The surface this nanobody covers on its target, a C1q domain-containing protein from Mytilus, is mostly loops with a few strand residues, mixing aromatic, aliphatic and charged side chains.

Target sequence: MSGKLCRLIIIYMSVHLSFATLEDLETRMESKFHHLERLLEKQNERIQRQDEEITQLKNDLANNQKSDLHKEREIAILKELLSKLSRQCTRRNSDNNNVAGNNIAETEKYKRLLVGSIVPTEVQSPRTTAFYAYMSHIDASPGKGHTLKFDVIKTNINGGYNPFSGIFTVPVDGVYVFTFSLRLYSGVYGAYEIIKNAEVEGAAIGIIEGSNTQLQVTETIVFSANKGDIVYVRTHPTLTHTGGVWTNEHGRSMFAGWQI

Starting nanobody: EVQLQESGGGLVQAGGSLRLSCAASGSISSISNMGWYRQAPGKQREVVAVINKDGIASYVDSVKGRFTISRDNAKNTVYLQMNSLKPEDTAVYYCNVELSTYGFSFEWGKGTLVTVSS

Predicted structure:
Amino acid sequence: MSGKLCRLIIIYMSVHLSFATLEDLETRMESKFHHLERLLEKQNERIQRQDEEITQLKNDLANNQKSDLHKEREIAILKELLSKLSRQCTRRNSDNNNVAGNNIAETEKYKRLLVGSIVPTEVQSPRTTAFYAYMSHIDASPGKGHTLKFDVIKTNINGGYNPFSGIFTVPVDGVYVFTFSLRLYSGVYGAYEIIKNAEVEGAAIGIIEGSNTQLQVTETIVFSANKGDIVYVRTHPTLTHTGGVWTNEHGRSMFAGWQI
Amino acid sequence: EVQLQESGGGLVQAGGSLRLSCAASGSISSISNMGWYRQAPGKQREVVAVINKDGIASYVDSVKGRFTISRDNAKNTVYLQMNSLKPEDTAVYYCNVELSTYGFSFEWGKGTLVTVSS
């Protein structure tokens, strides 16, 4: 067989093998696209079923709220009647007996029970305030007195946390828990404070020596706060921070708080 | 095992530029954070720049505006463009990668020397 004929056969077989490979790739890609389309359709069906269930639960909640409101109105009427009866009984006891103190105390007890349920619940803010945020990326060089910014919001009920400033503004008077956790890498010297307005309310420190060592440092505090108070996490105002504040899916640097 | 190879170091005059590269090779499942560190003689190793898997970068203040970190996820490579170099930037530069596994690990390069003459 001549060398020219052998080379032609090899070229011919190589072209056909390449063409067959391209056809096989196209077939596999079409099959994968059809499989993905079926999966998307199934997921869309699941979403629709979940939406229907959510709608039904919302309707059930609304009906329960209407029933609760009706019951609250009935209780308020009964409490008013009991208060009137209690006043009538107190007057009779005072007319027949000079020991009015115990009767007055019992009357005030029933008044407190009856009046305490008049507040309409559907016009109030959500029952609790809470936030949880974490860092999406490393802060390689926080300065002194630097406010740490937790830019990914997972929870922000009543909207008190601002991810651009890193500041939580208390939306409702109450007692709050605040906590932060910072992931720190070897070579960090960092001191951290949680601040309410101008006051240091909590502190944590990380001094991490060696190589390839990491730790989470955490501080949790509880205090009474008024609407408009600001709460944030900062690096210490006078101690130099070396190294960075680390974060990723394996260990997030985070800030959270909630009302008790 | 993952291996890191730095390149692009050398001698440069103040005000000059260098581009460092670090390629990761071996059995790599995924890489999360990548970064550049440096160690000057007699000093501790310090972070210079870090970049997450989404391309969000952070820099130490002394290099901000002068250095740019970037990454090529397809090549498992991280770069550091160093502009307006100062004699204070003289150090051994190390690349570092964080492997994204349940038992995560950090891998370090051997380092590349950058010398900035006045």

Numbering runs sequentially along each chain, not by an antibody scheme. All structures and binding outcomes here are computed, and none has experimental support. Each candidate mutates the working design, the best binder so far, and is compared with it.

Looking first at Glu98→Ser with Ser100→Tyr, the predicted binding verdict is strongly unfavorable. In CDR3, Glu98 forms a salt bridge with target Arg183 and hydrogen-bonds to Trp246 and Asn248, while Ser100 hydrogen-bonds to target Glu249. The candidate cannot be placed reliably, plausibly because serine lacks glutamate's charge and reach.

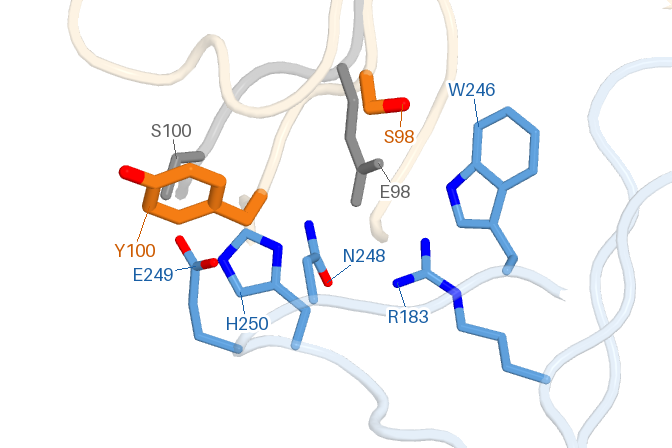
Glu98→Ser and Ser100→Tyr overlaid on the earlier pose near Arg183 and Glu249, with old side chains gray, new ones orange and target residues blue. Only one of the repeated predictions is pictured each time, with dashes for its possible hydrogen bonds; the discussion ignores those that don't recur across predictions.

Following Asn33→Tyr and Phe104→Tyr, predicted affinity falls sharply. Asn33 in CDR1 rests against target Ile138 and hydrogen-bonds to the Thr247 backbone, and Phe104 in CDR3 leans on target His250. No dependable pose emerges. A ring at 33 may be too bulky, but either mutation could be responsible.

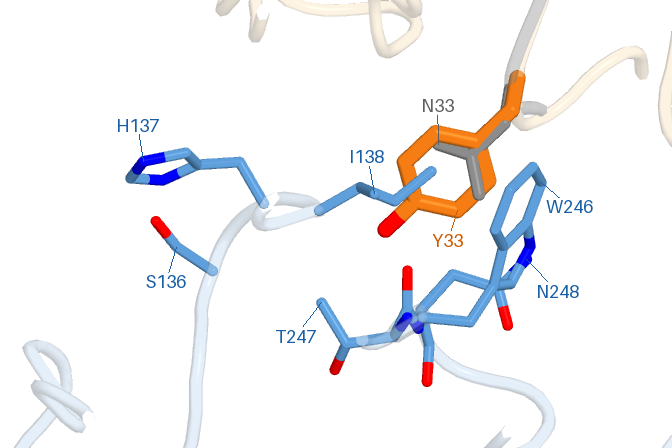
Asn33→Tyr overlaid on the earlier pose beside target Ile138 and Thr247.

Applied together, Ser32→Arg and Ser58→Ala are predicted to be highly detrimental. Ser32 in CDR1 hydrogen-bonds to target Asn248, and Ser58 in CDR2 to the backbone of target Ile138 and Ala140. Alanine has no hydroxyl to offer that backbone, which may be why the placement becomes uncertain.

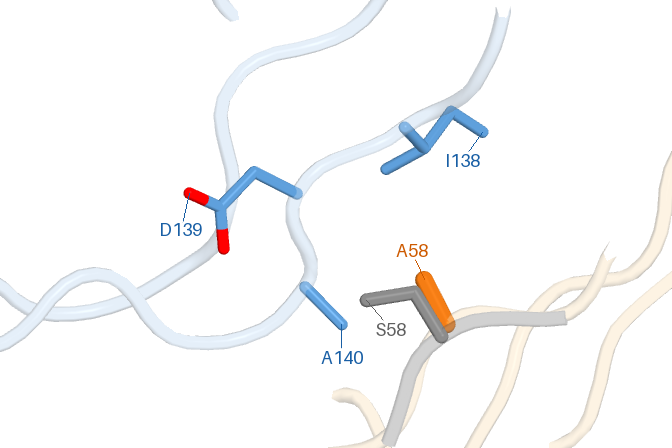
Ser58→Ala overlaid on the earlier pose beside target Ile138 and Ala140.

In this binder, Ser32→Gly with Ile56→Val greatly reduces modelled binding. Glycine gives up the side chain that reaches target Asn248, and valine shortens the CDR2 residue lying against target His137. Both subtract material from the interface, and no convincing complex results.

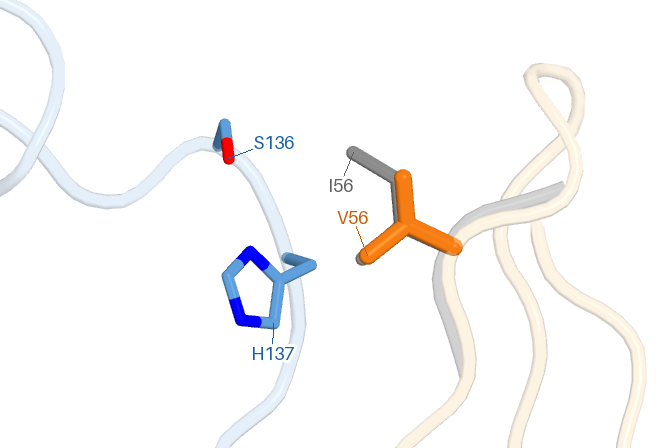
Ile56→Val overlaid on the earlier pose near target Ser136 and His137.

For Ser32→Tyr with Asn52→Ser, the computed verdict is very unfavorable. Asn52 in CDR2 hydrogen-bonds to the backbone of target Ser136. Serine may fall short of it, and tyrosine may crowd target Asn248, but without a trustworthy pose these remain guesses.

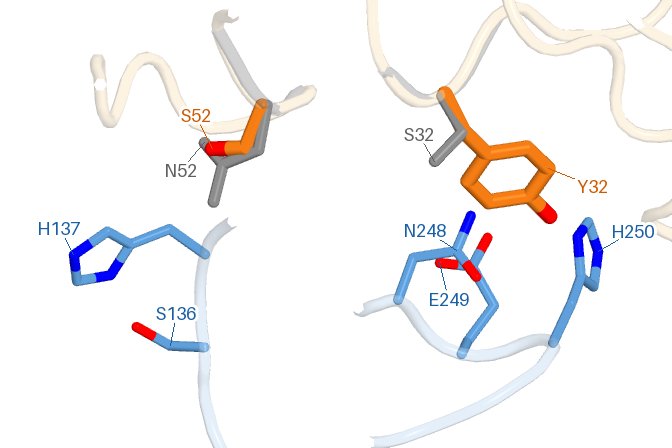
Ser32→Tyr and Asn52→Ser overlaid on the earlier pose near target Ser136 and Asn248.

After Ser32→Asp and Phe104→Thr, predicted affinity increases. Asp32 keeps the hydrogen bond to target Asn248 and also nestles against it, despite the like charge of target Glu249 nearby. Thr104 only grazes target Arg183, Gln214 and His250. Framework Val47 gains contact with target Gly243, while Ser100 loses its bond to Glu249. These mixed changes do not clearly explain the gain. This candidate becomes the working design.

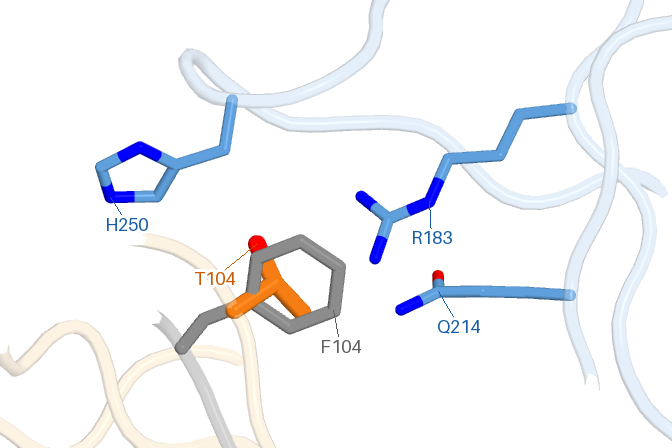
Phe104→Thr among target Arg183, Gln214 and His250.

Applied to that design, Ile56→Thr and Thr104→Tyr are predicted to be detrimental. Thr56 adds a hydrogen bond to target His137, and Tyr104 restores a ring against target His250. Elsewhere, however, the binder's Lys53 loses its salt bridge to Glu249, Glu98 loses its bond to Trp246, and Asn52 switches backbone partners from Ser136 to Ile138. Those shifts may outweigh the local gains, and the working design stands.

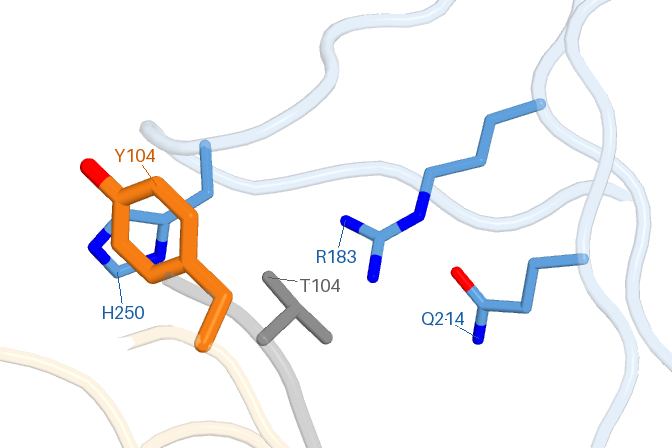
Thr104→Tyr among target Arg183, Gln214 and His250.

In CDR2, Val50→Phe with Tyr59→Glu boosts predicted binding. Phe50 meets the same target residues as valine, Ile138 and Trp246, and its larger ring probably fills this hydrophobic spot better. Position 59 hardly reaches the target before or after. In the framework, Tyr37 gains a hydrogen bond to the target's Ser186 backbone, and Val60 and Trp108 meet target Ala140 and Ser211, respectively. Both mutations are carried forward.

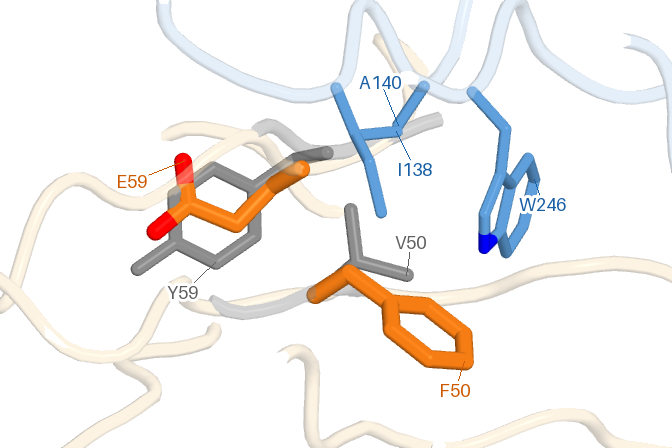
Val50→Phe and Tyr59→Glu, with target Ile138, Ala140 and Trp246.

Looking at Ile56→Leu with Phe106→Tyr, the predicted verdict is strongly unfavorable. Leu56 still lies against target His137. In CDR3, Tyr106 retains phenylalanine's contacts with target Tyr185 and Trp246 and adds hydrogen bonds to Arg183 and Gln214, while the binder's Tyr37 lets go of Ser186. The contacts do not account for so large a drop.

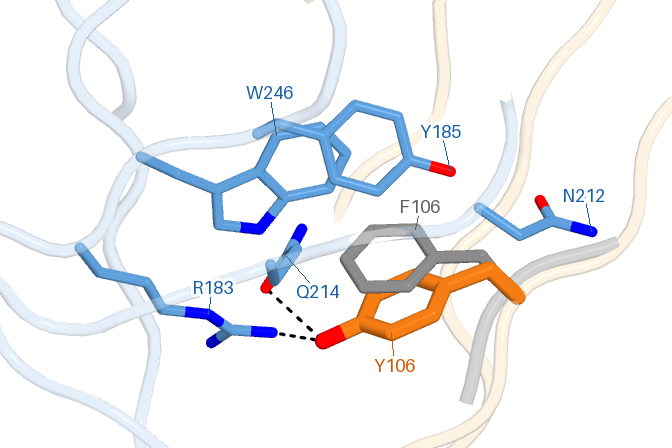
Phe106→Tyr near target Arg183, Tyr185, Gln214 and Trp246, with the old binder overlaid on the new pose.

Following Glu98→Asp and Phe106→Tyr, expected affinity decreases steeply, and the pose is unreliable. Aspartate keeps the charge but is one carbon shorter, so it may fail to span target Arg183 and Asn248. Since Tyr106 also appears in the previous setback, its hydroxyl is equally suspect.

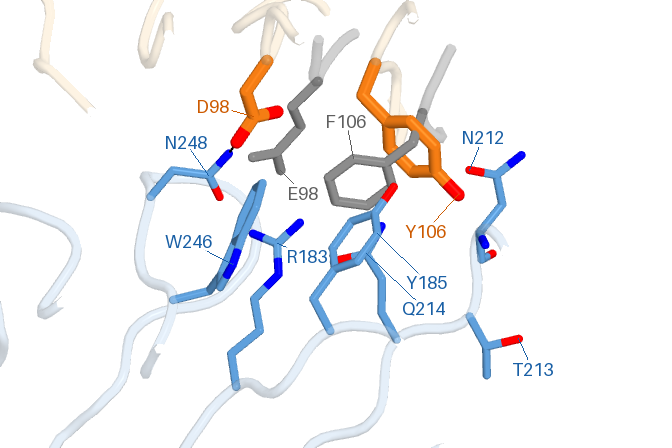
Phe106→Tyr and Glu98→Asp near target Arg183, Tyr185, Trp246 and Asn248.

Together, Ile56→Pro and Glu59→Ser are predicted to be very harmful, leaving no credible placement. Glu59 merely brushes target Ala140 and Ser141, so proline is the likelier cause: it replaces the side chain against target His137 and may distort CDR2.

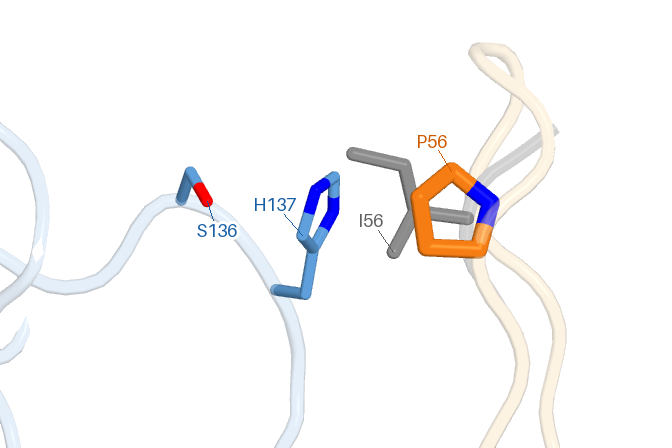
Ile56→Pro beside target Ser136 and His137.

Here, Phe50→Ser with Asn96→Arg greatly reduces computed binding, and the model cannot settle on a complex. Serine removes the hydrophobic ring against target Ile138 and Trp246. Arginine puts a long, charged chain where CDR3's Asn96 hydrogen-bonds to target Tyr185. Either could be disruptive.

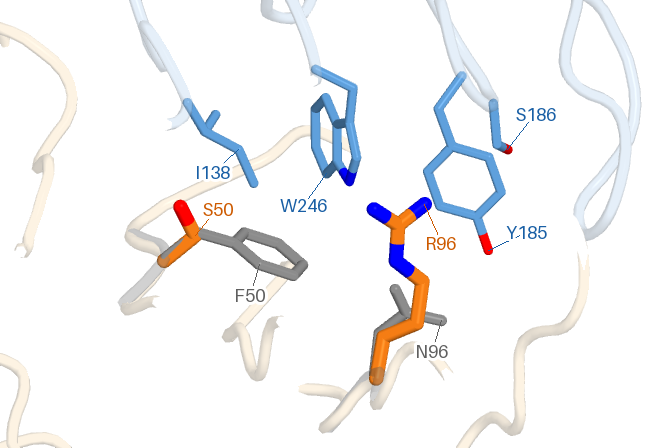
Phe50→Ser and Asn96→Arg overlaid on the earlier pose near target Ile138, Tyr185 and Trp246.

For Ala57→Thr with Phe106→Val, the predicted verdict is favorable. Position 57 in CDR2 only skims target His137 either way. Val106 keeps contact with target Tyr185 and Trp246, and its backbone now hydrogen-bonds to Asn212. The binder's Val47 and Phe50 reach target Ala140, although Tyr37 and Asn96 release Tyr185, and Tyr37 also loses Ser186. The smaller side chain may let the binder seat differently. This becomes the working design.

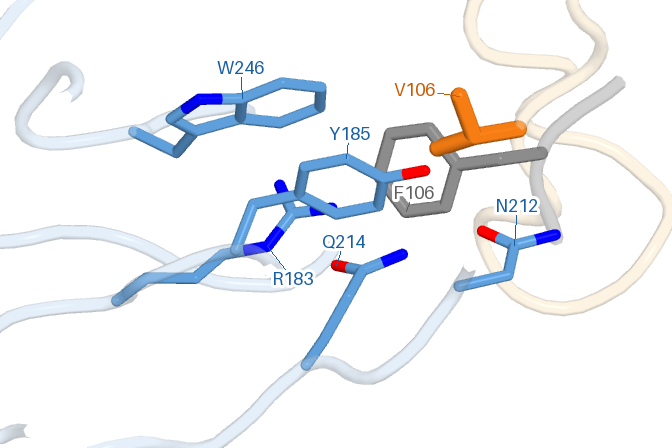
Phe106→Val among target Tyr185, Asn212 and Trp246.

After Asn33→Leu and Val106→Leu, predicted affinity drops heavily, with no reliable pose. Leucine's side chain cannot reproduce Asn33's hydrogen bond to the target's Thr247 backbone, and its different branching at 106 may fit target Tyr185 and Trp246 less well. Neither mutation is kept.

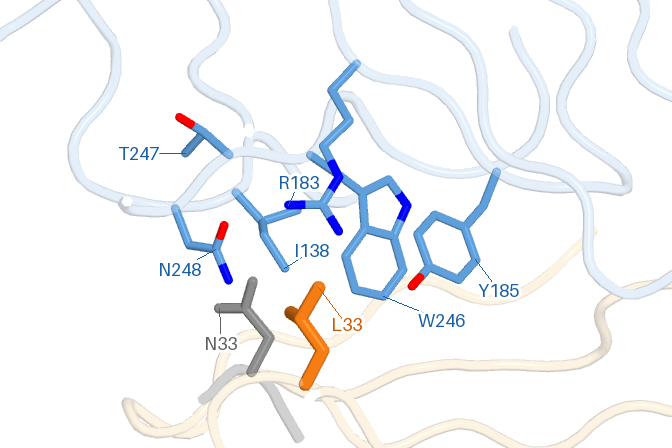
Asn33→Leu near target Ile138, Trp246 and Thr247.

The best design overall carries Ser32→Asp, Val50→Phe, Ala57→Thr, Tyr59→Glu, Phe104→Thr and Phe106→Val. It is predicted to bind far better than the starting nanobody, though its modelled interface is only moderately certain.

Final nanobody: EVQLQESGGGLVQAGGSLRLSCAASGSISSIDNMGWYRQAPGKQREVVAFINKDGITSEVDSVKGRFTISRDNAKNTVYLQMNSLKPEDTAVYYCNVELSTYGTSVEWGKGTLVTVSS

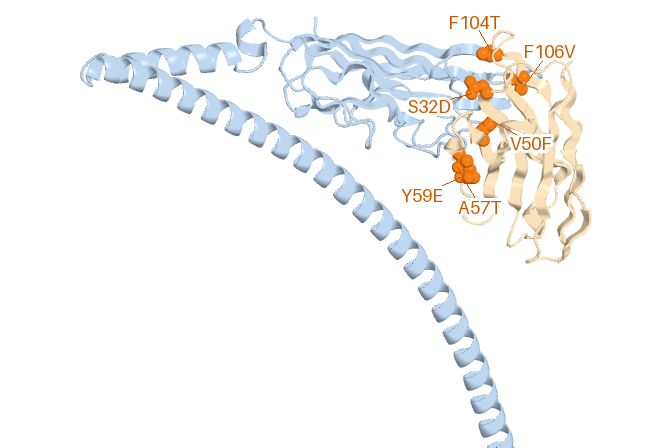
The final complex, with the target pale blue, the binder pale orange and side chains that differ from the start as orange spheres.

Because every candidate pairs mutations, preferences at single positions are inferences. The predictions favor hydrophobic cover for the target's Ile138, Ala140, Tyr185 and Trp246, supplied by a large ring at binder position 50, a compact valine at 106, and framework Val47, Val60 and Trp108. Ile56 covers target His137.

Around these, they favor polar side chains of the right length: Glu98 and Lys53 to pair with target Arg183 and Glu249, Asp32 for target Asn248, and Asn33, Asn52 and Ser58 for the target's exposed loop backbone. A small threonine suits binder position 104.

The predictions argue against shortening Glu98, stripping those polar groups, replacing Ile56, putting bulky residues at 32 or 33, or using tyrosine at 104 or 106, even where a substitution adds hydrogen bonds.